# Substitutions in a minibinder against rat T-cell ecto-ADP-ribosyltransferase 2

The target was the core domain of rat T-cell ecto-ADP-ribosyltransferase 2.

Target sequence: AKLKVAWEEAKKRWNNIKPSRSYPKGFNDFHGTALVAYTGSIAVDFNRAVREFKENPGQFHYKAFHYYLTRALQLLSNGDCHSVYRGTKTRFHYTGAGSVRFGQFTSSSLSKKVAQSQEFFSDHGTLFIIKTCLGVYIKEFSFRPDQEEVLIPGYEVYQKVRTQGYNEIFLDSPKRKK

Starting binder sequence: MSKKYFSKEFINELVDEAVKLIRKEKGEKKKFTKKDLDKIYDFIKIMLISLLGLVDDEDIDDPIDLSNKKKVKYLKKYVVEEAAKLFN

Predicted structure:
Amino acid sequence: AKLKVAWEEAKKRWNNIKPSRSYPKGFNDFHGTALVAYTGSIAVDFNRAVREFKENPGQFHYKAFHYYLTRALQLLSNGDCHSVYRGTKTRFHYTGAGSVRFGQFTSSSLSKKVAQSQEFFSDHGTLFIIKTCLGVYIKEFSFRPDQEEVLIPGYEVYQKVRTQGYNEIFLDSPKRKK
Amino acid sequence: MSKKYFSKEFINELVDEAVKLIRKEKGEKKKFTKKDLDKIYDFIKIMLISLLGLVDDEDIDDPIDLSNKKKVKYLKKYVVEEAAKLFN
Repeated sequence: AKLKVAWEEAKKRWNNIKPSRSYPKGFNDFHGTALVAYTGSIAVDFNRAVREFKENPGQFHYKAFHYYLTRALQLLSNGDCHSVYRGTKTRFHYTGAGSVRFGQFTSSSLSKKVAQSQEFFSDHGTLFIIKTCLGVYIKEFSFRPDQEEVLIPGYEVYQKVRTQGYNEIFLDSPKRKK
Repeated sequence: MSKKYFSKEFINELVDEAVKLIRKEKGEKKKFTKKDLDKIYDFIKIMLISLLGLVDDEDIDDPIDLSNKKKVKYLKKYVVEEAAKLFN
């Protein structure tokens, strides 16, 4: 029910956006709608469902959404890398060595100020400073274009991780090919 | 102790299944270029990494239990069907 409503709202916005430019070959209304929908209210529930997939695959109700969102990022990706920021309200702790990944689709911003805003960040949180090469700038699709959003696929791997101070984590050396 | 649930051989088996599924829809004599097969392979790899919480080819931390035949069947079916959509 929530996905259906969110999808219909996103579809309306996508139809208003669509005429503004051409899109890569193979990109259709489902890809555009999925990107818009992810910038709205459904992202939290969707990301949780992805994290839970391996334990209960038969309970995963976002198959089509996951497919089109994944394909949308692949189709829009042009190999360019972006320096982006993501703020959190809780502290993330990096304790390991070696590479990491987010494991879910992850919103970030080209604007450090946006990432550090009260909406996303707190003094008890973490600021991620990220070099992403698989992330896609999706401002044109966003319900919140002022956020300057770059959407990072959960499977992007960062081969170099560095901490600085008590609340900054740098994610670098992303694998460009999987 | 750890079993390798994510391997090039496992991915290639799923590519073969996806090719069979595409051929059921598009014709048994449909030919696939190397670029086509690489596209299927890469997509299946991405799906497995994303849905199983894996990090690259070497990540076996807490993978899905492939000895659970029912779960493996659902995983394979889903990933193969989604990969086949690349050729719709």

Every structure and binding outcome described here was predicted by computer rather than measured.

## Binder helices 2 and 3 against the target's helical surface

The first mutant changed K to E at position 85, in binder helix 3, and was predicted to be tolerated. Both side chains lay against target Y67, suggesting that this contact could be made with either charge. The starting design remained the running best.

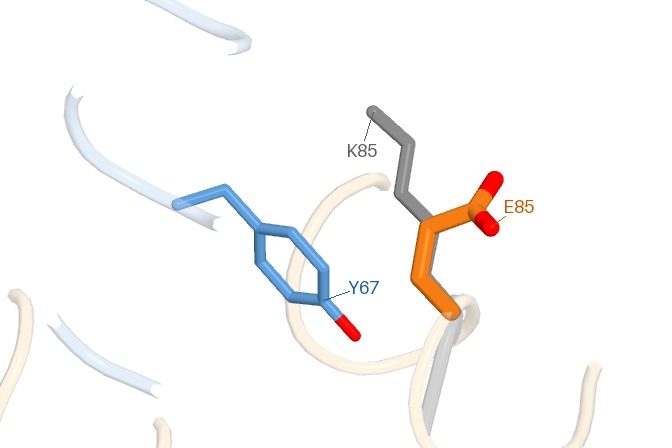
K to E at position 85 beside target Y67, with the old side chain in gray, the new one in orange and target residues in blue. Here and below, any dashes link polar atoms that lie close in one sampled model; the discussion ignores those that don't recur across predictions.

Changing Y to E at position 78, also in helix 3, gave a poorer predicted binder and was not kept. The tyrosine had rested against target F53, F60 and K63, whereas the mutant could not be placed reliably. A smaller, charged side chain was probably a poor replacement for a ring among aromatic neighbors.

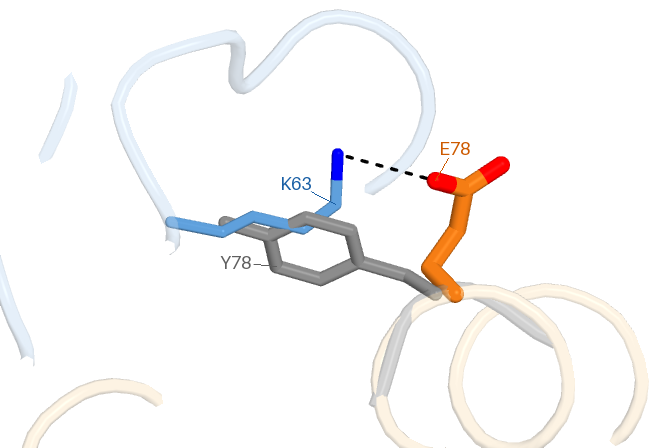
Y to E at position 78 near target K63, with the old binder laid onto the new pose.

The substitution of S to Q at position 50, in helix 2, was predicted to boost binding greatly. Serine had hydrogen-bonded to target H66. Glutamine instead bonded to target T70 and the backbone of G154, while fitting against F105, G154 and Y155. Its extra length apparently carried a polar group to partners that serine had not reached. This mutant became the running best.

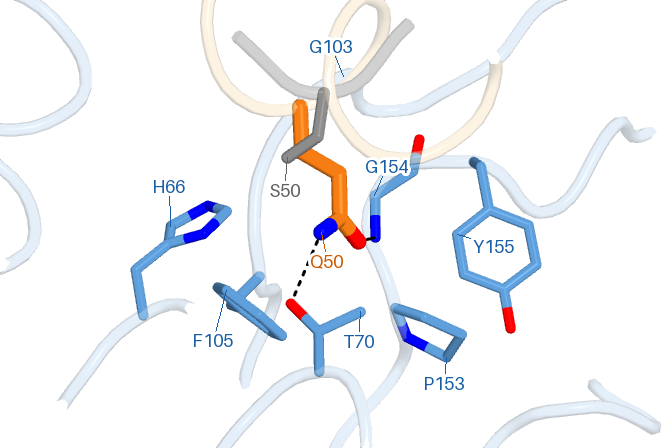
S to Q at position 50 among target H66, T70, F105, G154 and Y155.

On this new background, K to E at position 85 was predicted to be severely damaging. Lysine had contacted target Y67, but with glutamate no dependable pose emerged, and K85 stayed. The contacts did not explain the difference from the first mutant, a reminder that tolerance in one background need not transfer to another.

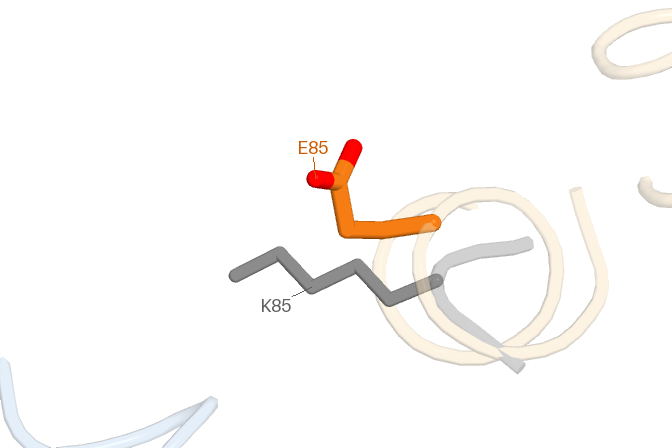
K to E at position 85, with the old binder laid onto the new pose.

## The binder loop and its flanking helices

The next mutant combined V to P at position 55 with E to S at position 82, and outperformed the running best in silico. In the loop, valine had shared a backbone hydrogen bond with target R101, which proline only grazed. In helix 3, serine kept glutamate's contact with target Y67. Binder D56 gained a salt bridge to target K175, and binder Q50 traded its contacts with target F105 and G154 for a hydrogen bond to H66. Proline may have stiffened the loop, but neither substitution was tested alone. Both were carried forward.

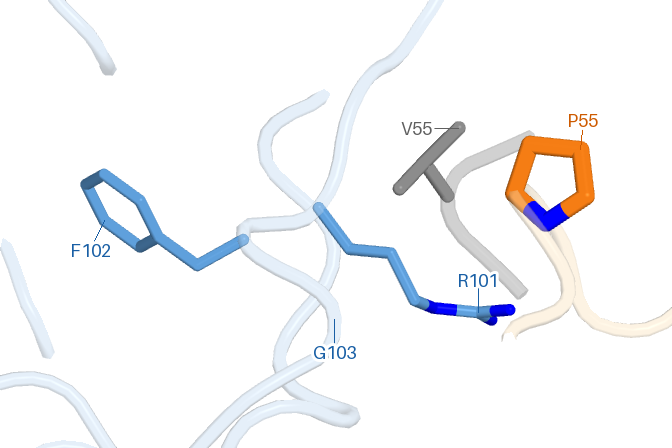
V to P at position 55 beside target R101, F102 and G103.

Together, L to M at position 54 and L to Y at position 86 were computed to be slightly favorable. The loop backbone at position 54 still bonded to target R101. In helix 3, tyrosine preserved the packing against target R71 and added a backbone hydrogen bond to target Y67, although the salt bridge from binder D56 disappeared. The small gain could not be assigned to either substitution, and both entered the running best.

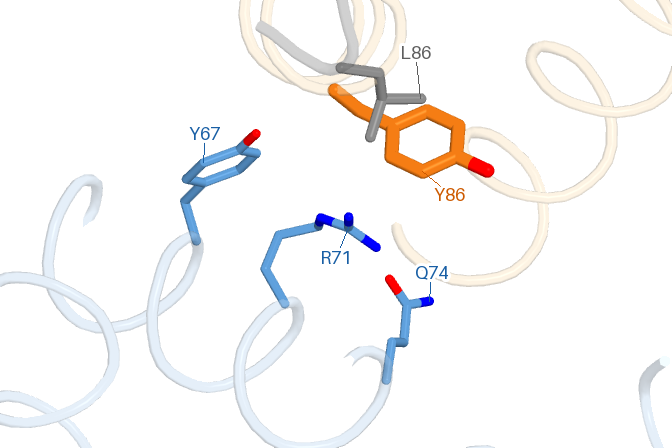
L to Y at position 86 beside target Y67, R71 and Q74.

With I to L at position 46, in helix 2, the binder slightly underperformed in silico. Leucine kept the contact with target Y155 and also reached K178, while binder E58 formed a salt bridge with target K175. These added contacts did not account for the small decline, and isoleucine was retained.

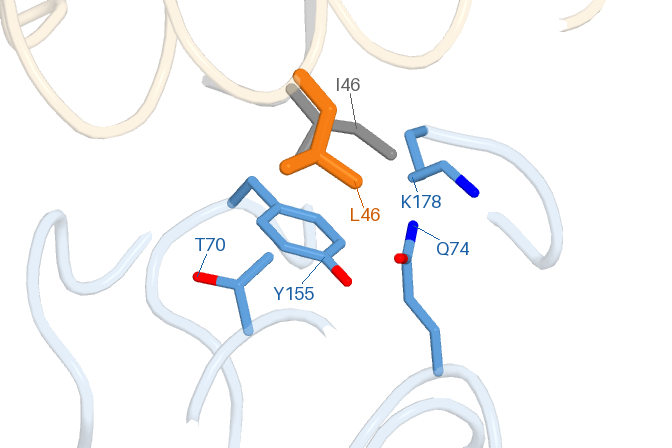
I to L at position 46 among target T70, Q74, Y155 and K178.

Pairing L to A at position 51 with Y to G at position 78 was predicted to diminish binding sharply. Leucine had lain against target F53 and H66. Tyrosine had contacted target F53, K63 and H66, with hydrogen bonds to H66 and the backbones of K63 and Y67. The mutant adopted a different pose, with alanine against target F53 and K54 and glycine just brushing P57 and G58. Stripping two bulky side chains from one patch probably removed much of its support. Neither substitution was kept.

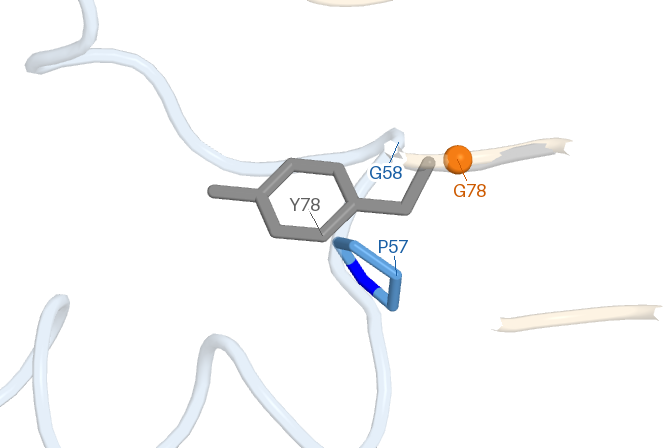
Y to G at position 78 near target P57 and G58, with the old binder laid onto the new pose.

In the loop, D to T at position 57 was computed to be neutral. Aspartate had only skimmed target R101, whereas threonine met target F92, H93 and Y94 and bonded to the H93 backbone. Reaching this additional surface brought no evident advantage, so the running best stood.

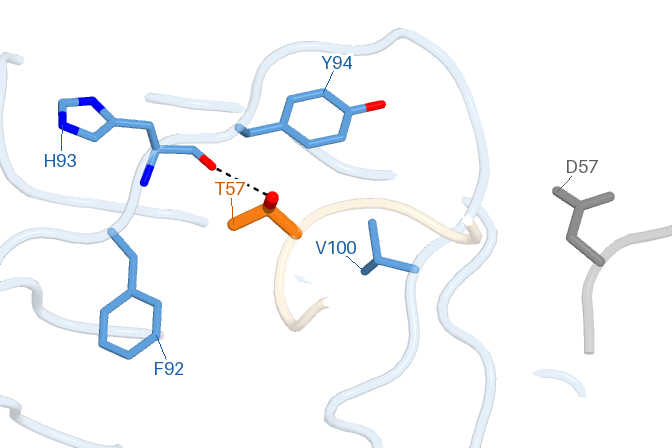
D to T at position 57 near target F92, H93, Y94 and V100, with the old binder laid onto the new pose.

## Around target F53, K54 and Y155

The mutant carrying D to Y at position 56 and K to I at position 71 was a poorer predicted binder. Position 56 went from a marginal contact with target R101 to a backbone hydrogen bond. In helix 3, lysine had touched target E55 and P57, making both a salt bridge and a hydrogen bond with E55. Isoleucine lay against target F53, K54 and P57 but offered neither polar interaction. That loss was a plausible cause, though not an isolated one, and the pair was dropped.

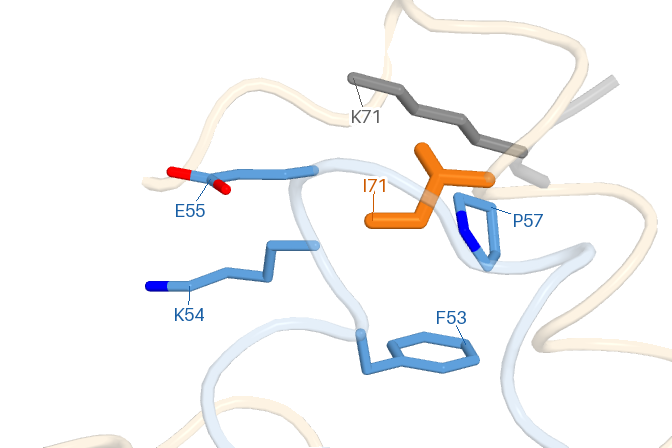
K to I at position 71 beside target F53, K54, E55 and P57.

Combining L to E at position 52 with L to I at position 75 was computed to be highly unfavorable. Binder L52 had rested on target K54. In a shifted pose, glutamate made a backbone hydrogen bond to that residue and a salt bridge with target R101. Position 75 still touched target F53, but binder K71 lost its bond to the target E55 backbone. Either the new charge or isoleucine's different branching could have disturbed the fit, and both leucines stayed.

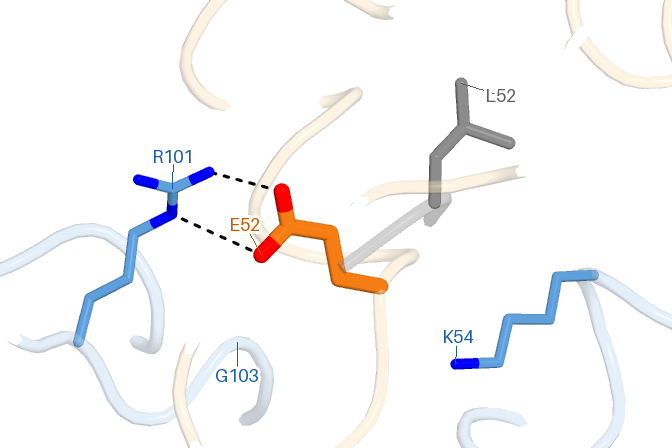
L to E at position 52 near target K54, R101 and G103.

Changing I to V at position 46 left predicted binding about the same. Valine, one carbon smaller but similarly branched, maintained the contact with target Y155, so the extra carbon appeared dispensable. The running best was unchanged.

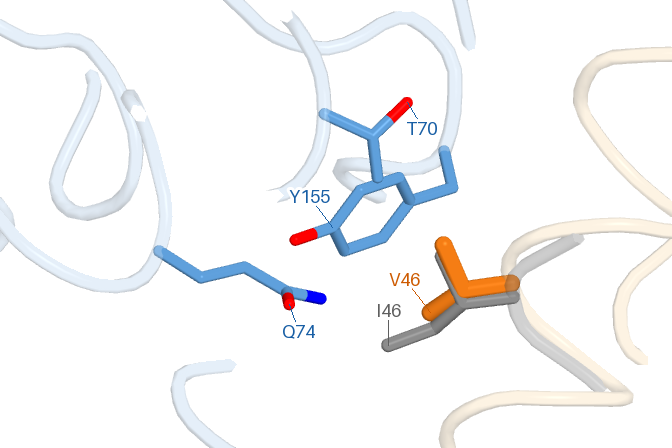
I to V at position 46 beside target T70, Q74 and Y155.

A mutant with L to I at position 51 and Y to N at position 74 underperformed by a wide margin in silico. Position 51 kept target F53 but exchanged H66 for V50 and F60. Tyrosine had covered target P57 and G58, whereas asparagine touched F53 and bonded to the P57 backbone. Binder K71, L75 and Y78 also lost interactions, suggesting that the disturbance spread along helix 3. The separate effects were unresolved, and neither substitution was retained.

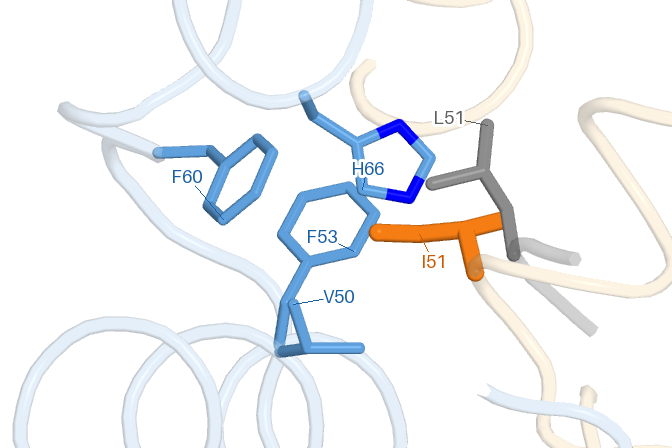
L to I at position 51 among target V50, F53, F60 and H66.

Joining I to V at position 46 with Q to L at position 50 was predicted to be very damaging. Both original residues had touched target Y155, and glutamine had hydrogen-bonded to target T70. The mutant had no reliable placement and was set aside. Because valine alone had been tolerated, position 50 was the likelier cause: leucine has roughly glutamine's bulk, but its side chain cannot form hydrogen bonds.

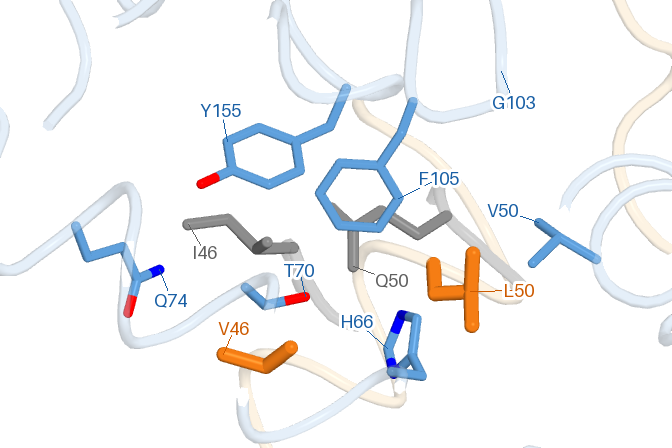
Q to L at position 50 and I to V at position 46, with target H66, T70, Q74, F105 and Y155.

The combination of Q to S at position 50 and K to E at position 85 gave a much poorer predicted binder. In a different pose, serine bonded to target H66 and T70 but lacked glutamine's contact with Y155. Position 85 left target Y67 for F60 and K63, forming a salt bridge with the latter. Earlier single substitutions suggested that either change could have contributed, and neither was carried forward.

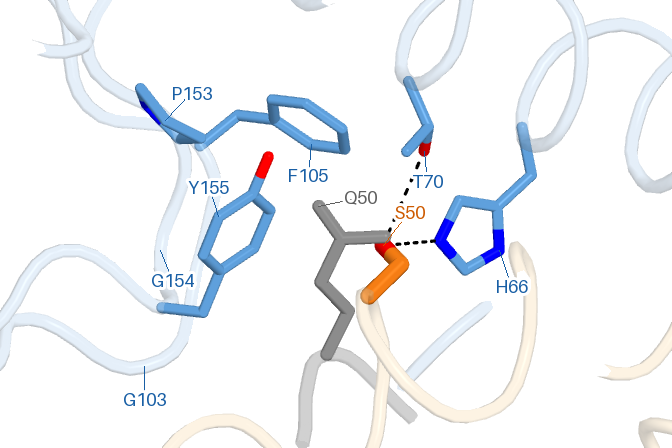
Q to S at position 50 among target H66, T70, F105, G154 and Y155.

## The ends and center of the helical interface

Changing K to F at position 71 and Y to H at position 86, at opposite ends of helix 3, was predicted to diminish binding greatly. Phenylalanine met target F53, K54 and P57 but gave up lysine's polar links to E55. Histidine preserved tyrosine's contacts with target Y67 and R71 and added a hydrogen bond to R71. As in the mutant with isoleucine at position 71, binder L51 lost touch with target H66. This pattern hinted that the lysine mattered, although it was never replaced alone. The running best stood.

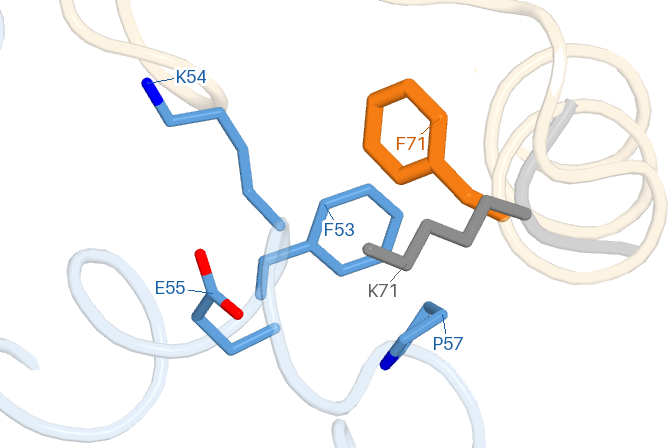
K to F at position 71 beside target F53, K54, E55 and P57.

On its own, L to V at position 51 was computed to be unfavorable. Valine still reached target F53 but no longer H66, and binder Y78 lost its bond to the target Y67 backbone. Binder K45 also came near the like charges of target R101 and K178. Leucine, which was retained, seemed to have the length needed to span both target rings.

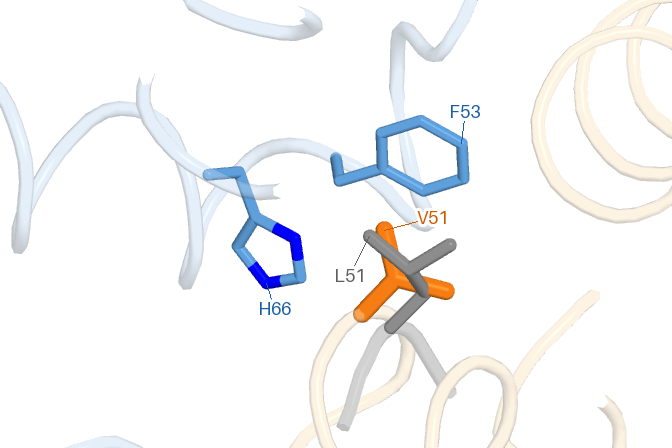
L to V at position 51 beside target F53 and H66.

The pair I to Q at position 46 and D to I at position 56 was predicted to be tolerated. Glutamine kept the contact with target Y155, touched K178, and hydrogen-bonded to Q74 and the K178 backbone. Position 56 made only glancing contact with target R101 before and after. Both sites appeared to accept quite different chemistry, but the mutant did not replace the running best.

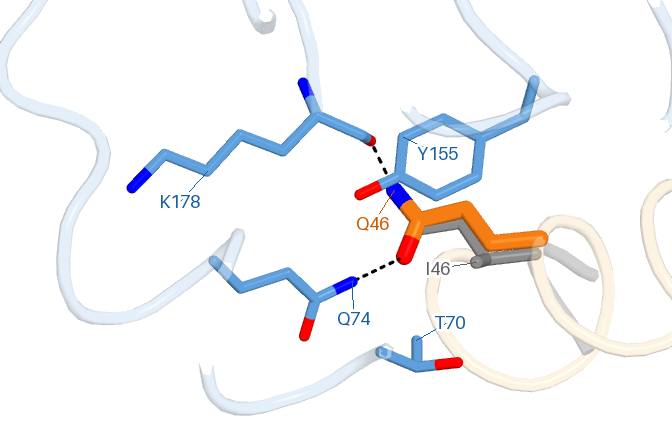
I to Q at position 46 among target T70, Q74, Y155 and K178.

With K to V at position 85 and Y to F at position 86, the binder roughly matched the running best in silico and did not displace it. Valine lay against target Y67 as lysine had. Phenylalanine kept both the backbone hydrogen bond to target Y67 and the packing against R71, suggesting that the tyrosine hydroxyl contributed little.

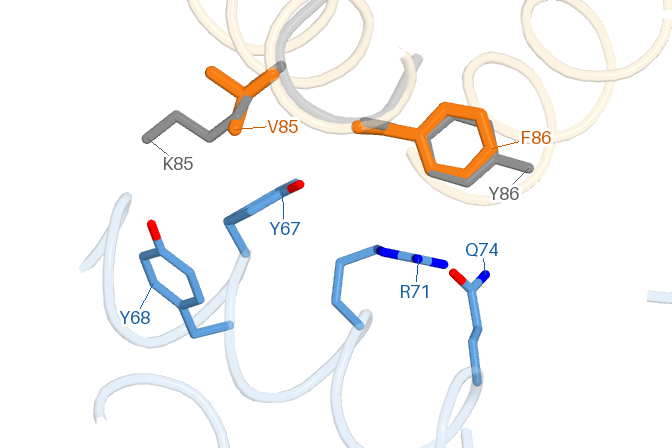
Y to F at position 86 and K to V at position 85, with target Y67, Y68, R71 and Q74.

## The interface as a whole

The overall best design was the sixth mutant, a far better predicted binder than the start. It carried S to Q at position 50, L to M at position 54, V to P at position 55, E to S at position 82 and L to Y at position 86.

Final binder sequence: MSKKYFSKEFINELVDEAVKLIRKEKGEKKKFTKKDLDKIYDFIKIMLIQLLGMPDDEDIDDPIDLSNKKKVKYLKKYVVESAAKYFN

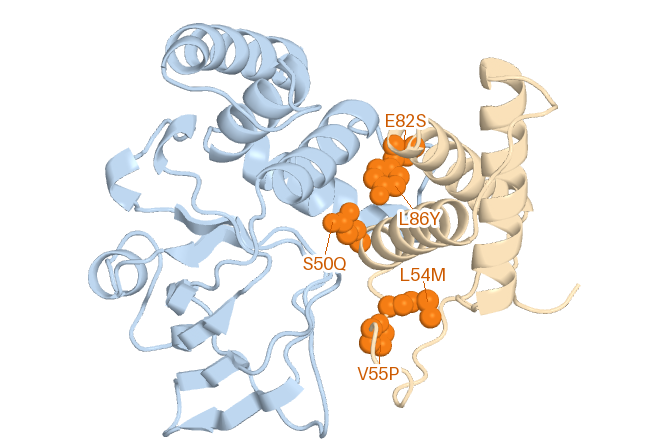
The whole final complex, with the target in pale blue, the binder in pale orange and the side chains that differ from the start as orange spheres.

The predictions most clearly favored glutamine at binder position 50, long and polar enough to bond to target T70 while lying against Y155. Around target F53 and H66, they favored leucine at position 51 and tyrosine at position 78. Evidence from paired substitutions, which was less direct, supported lysine at position 71 opposite target E55, along with binder L52, Y74 and L75.

The binder loop met target R101 through its backbone, and M54 and P55 were favored only alongside Y86 and S82, respectively. Binder positions 46, 56 and 57 allowed more variety, and valine at position 85 was tolerated together with phenylalanine at position 86.

The predictions argued against a short or purely hydrophobic residue at position 50, a smaller one at position 51, and glutamate at position 78 or, once Q50 was present, at position 85. They favored preserving the pose and its central packing, since mutants that added hydrogen bonds or salt bridges while moving the binder fared much worse.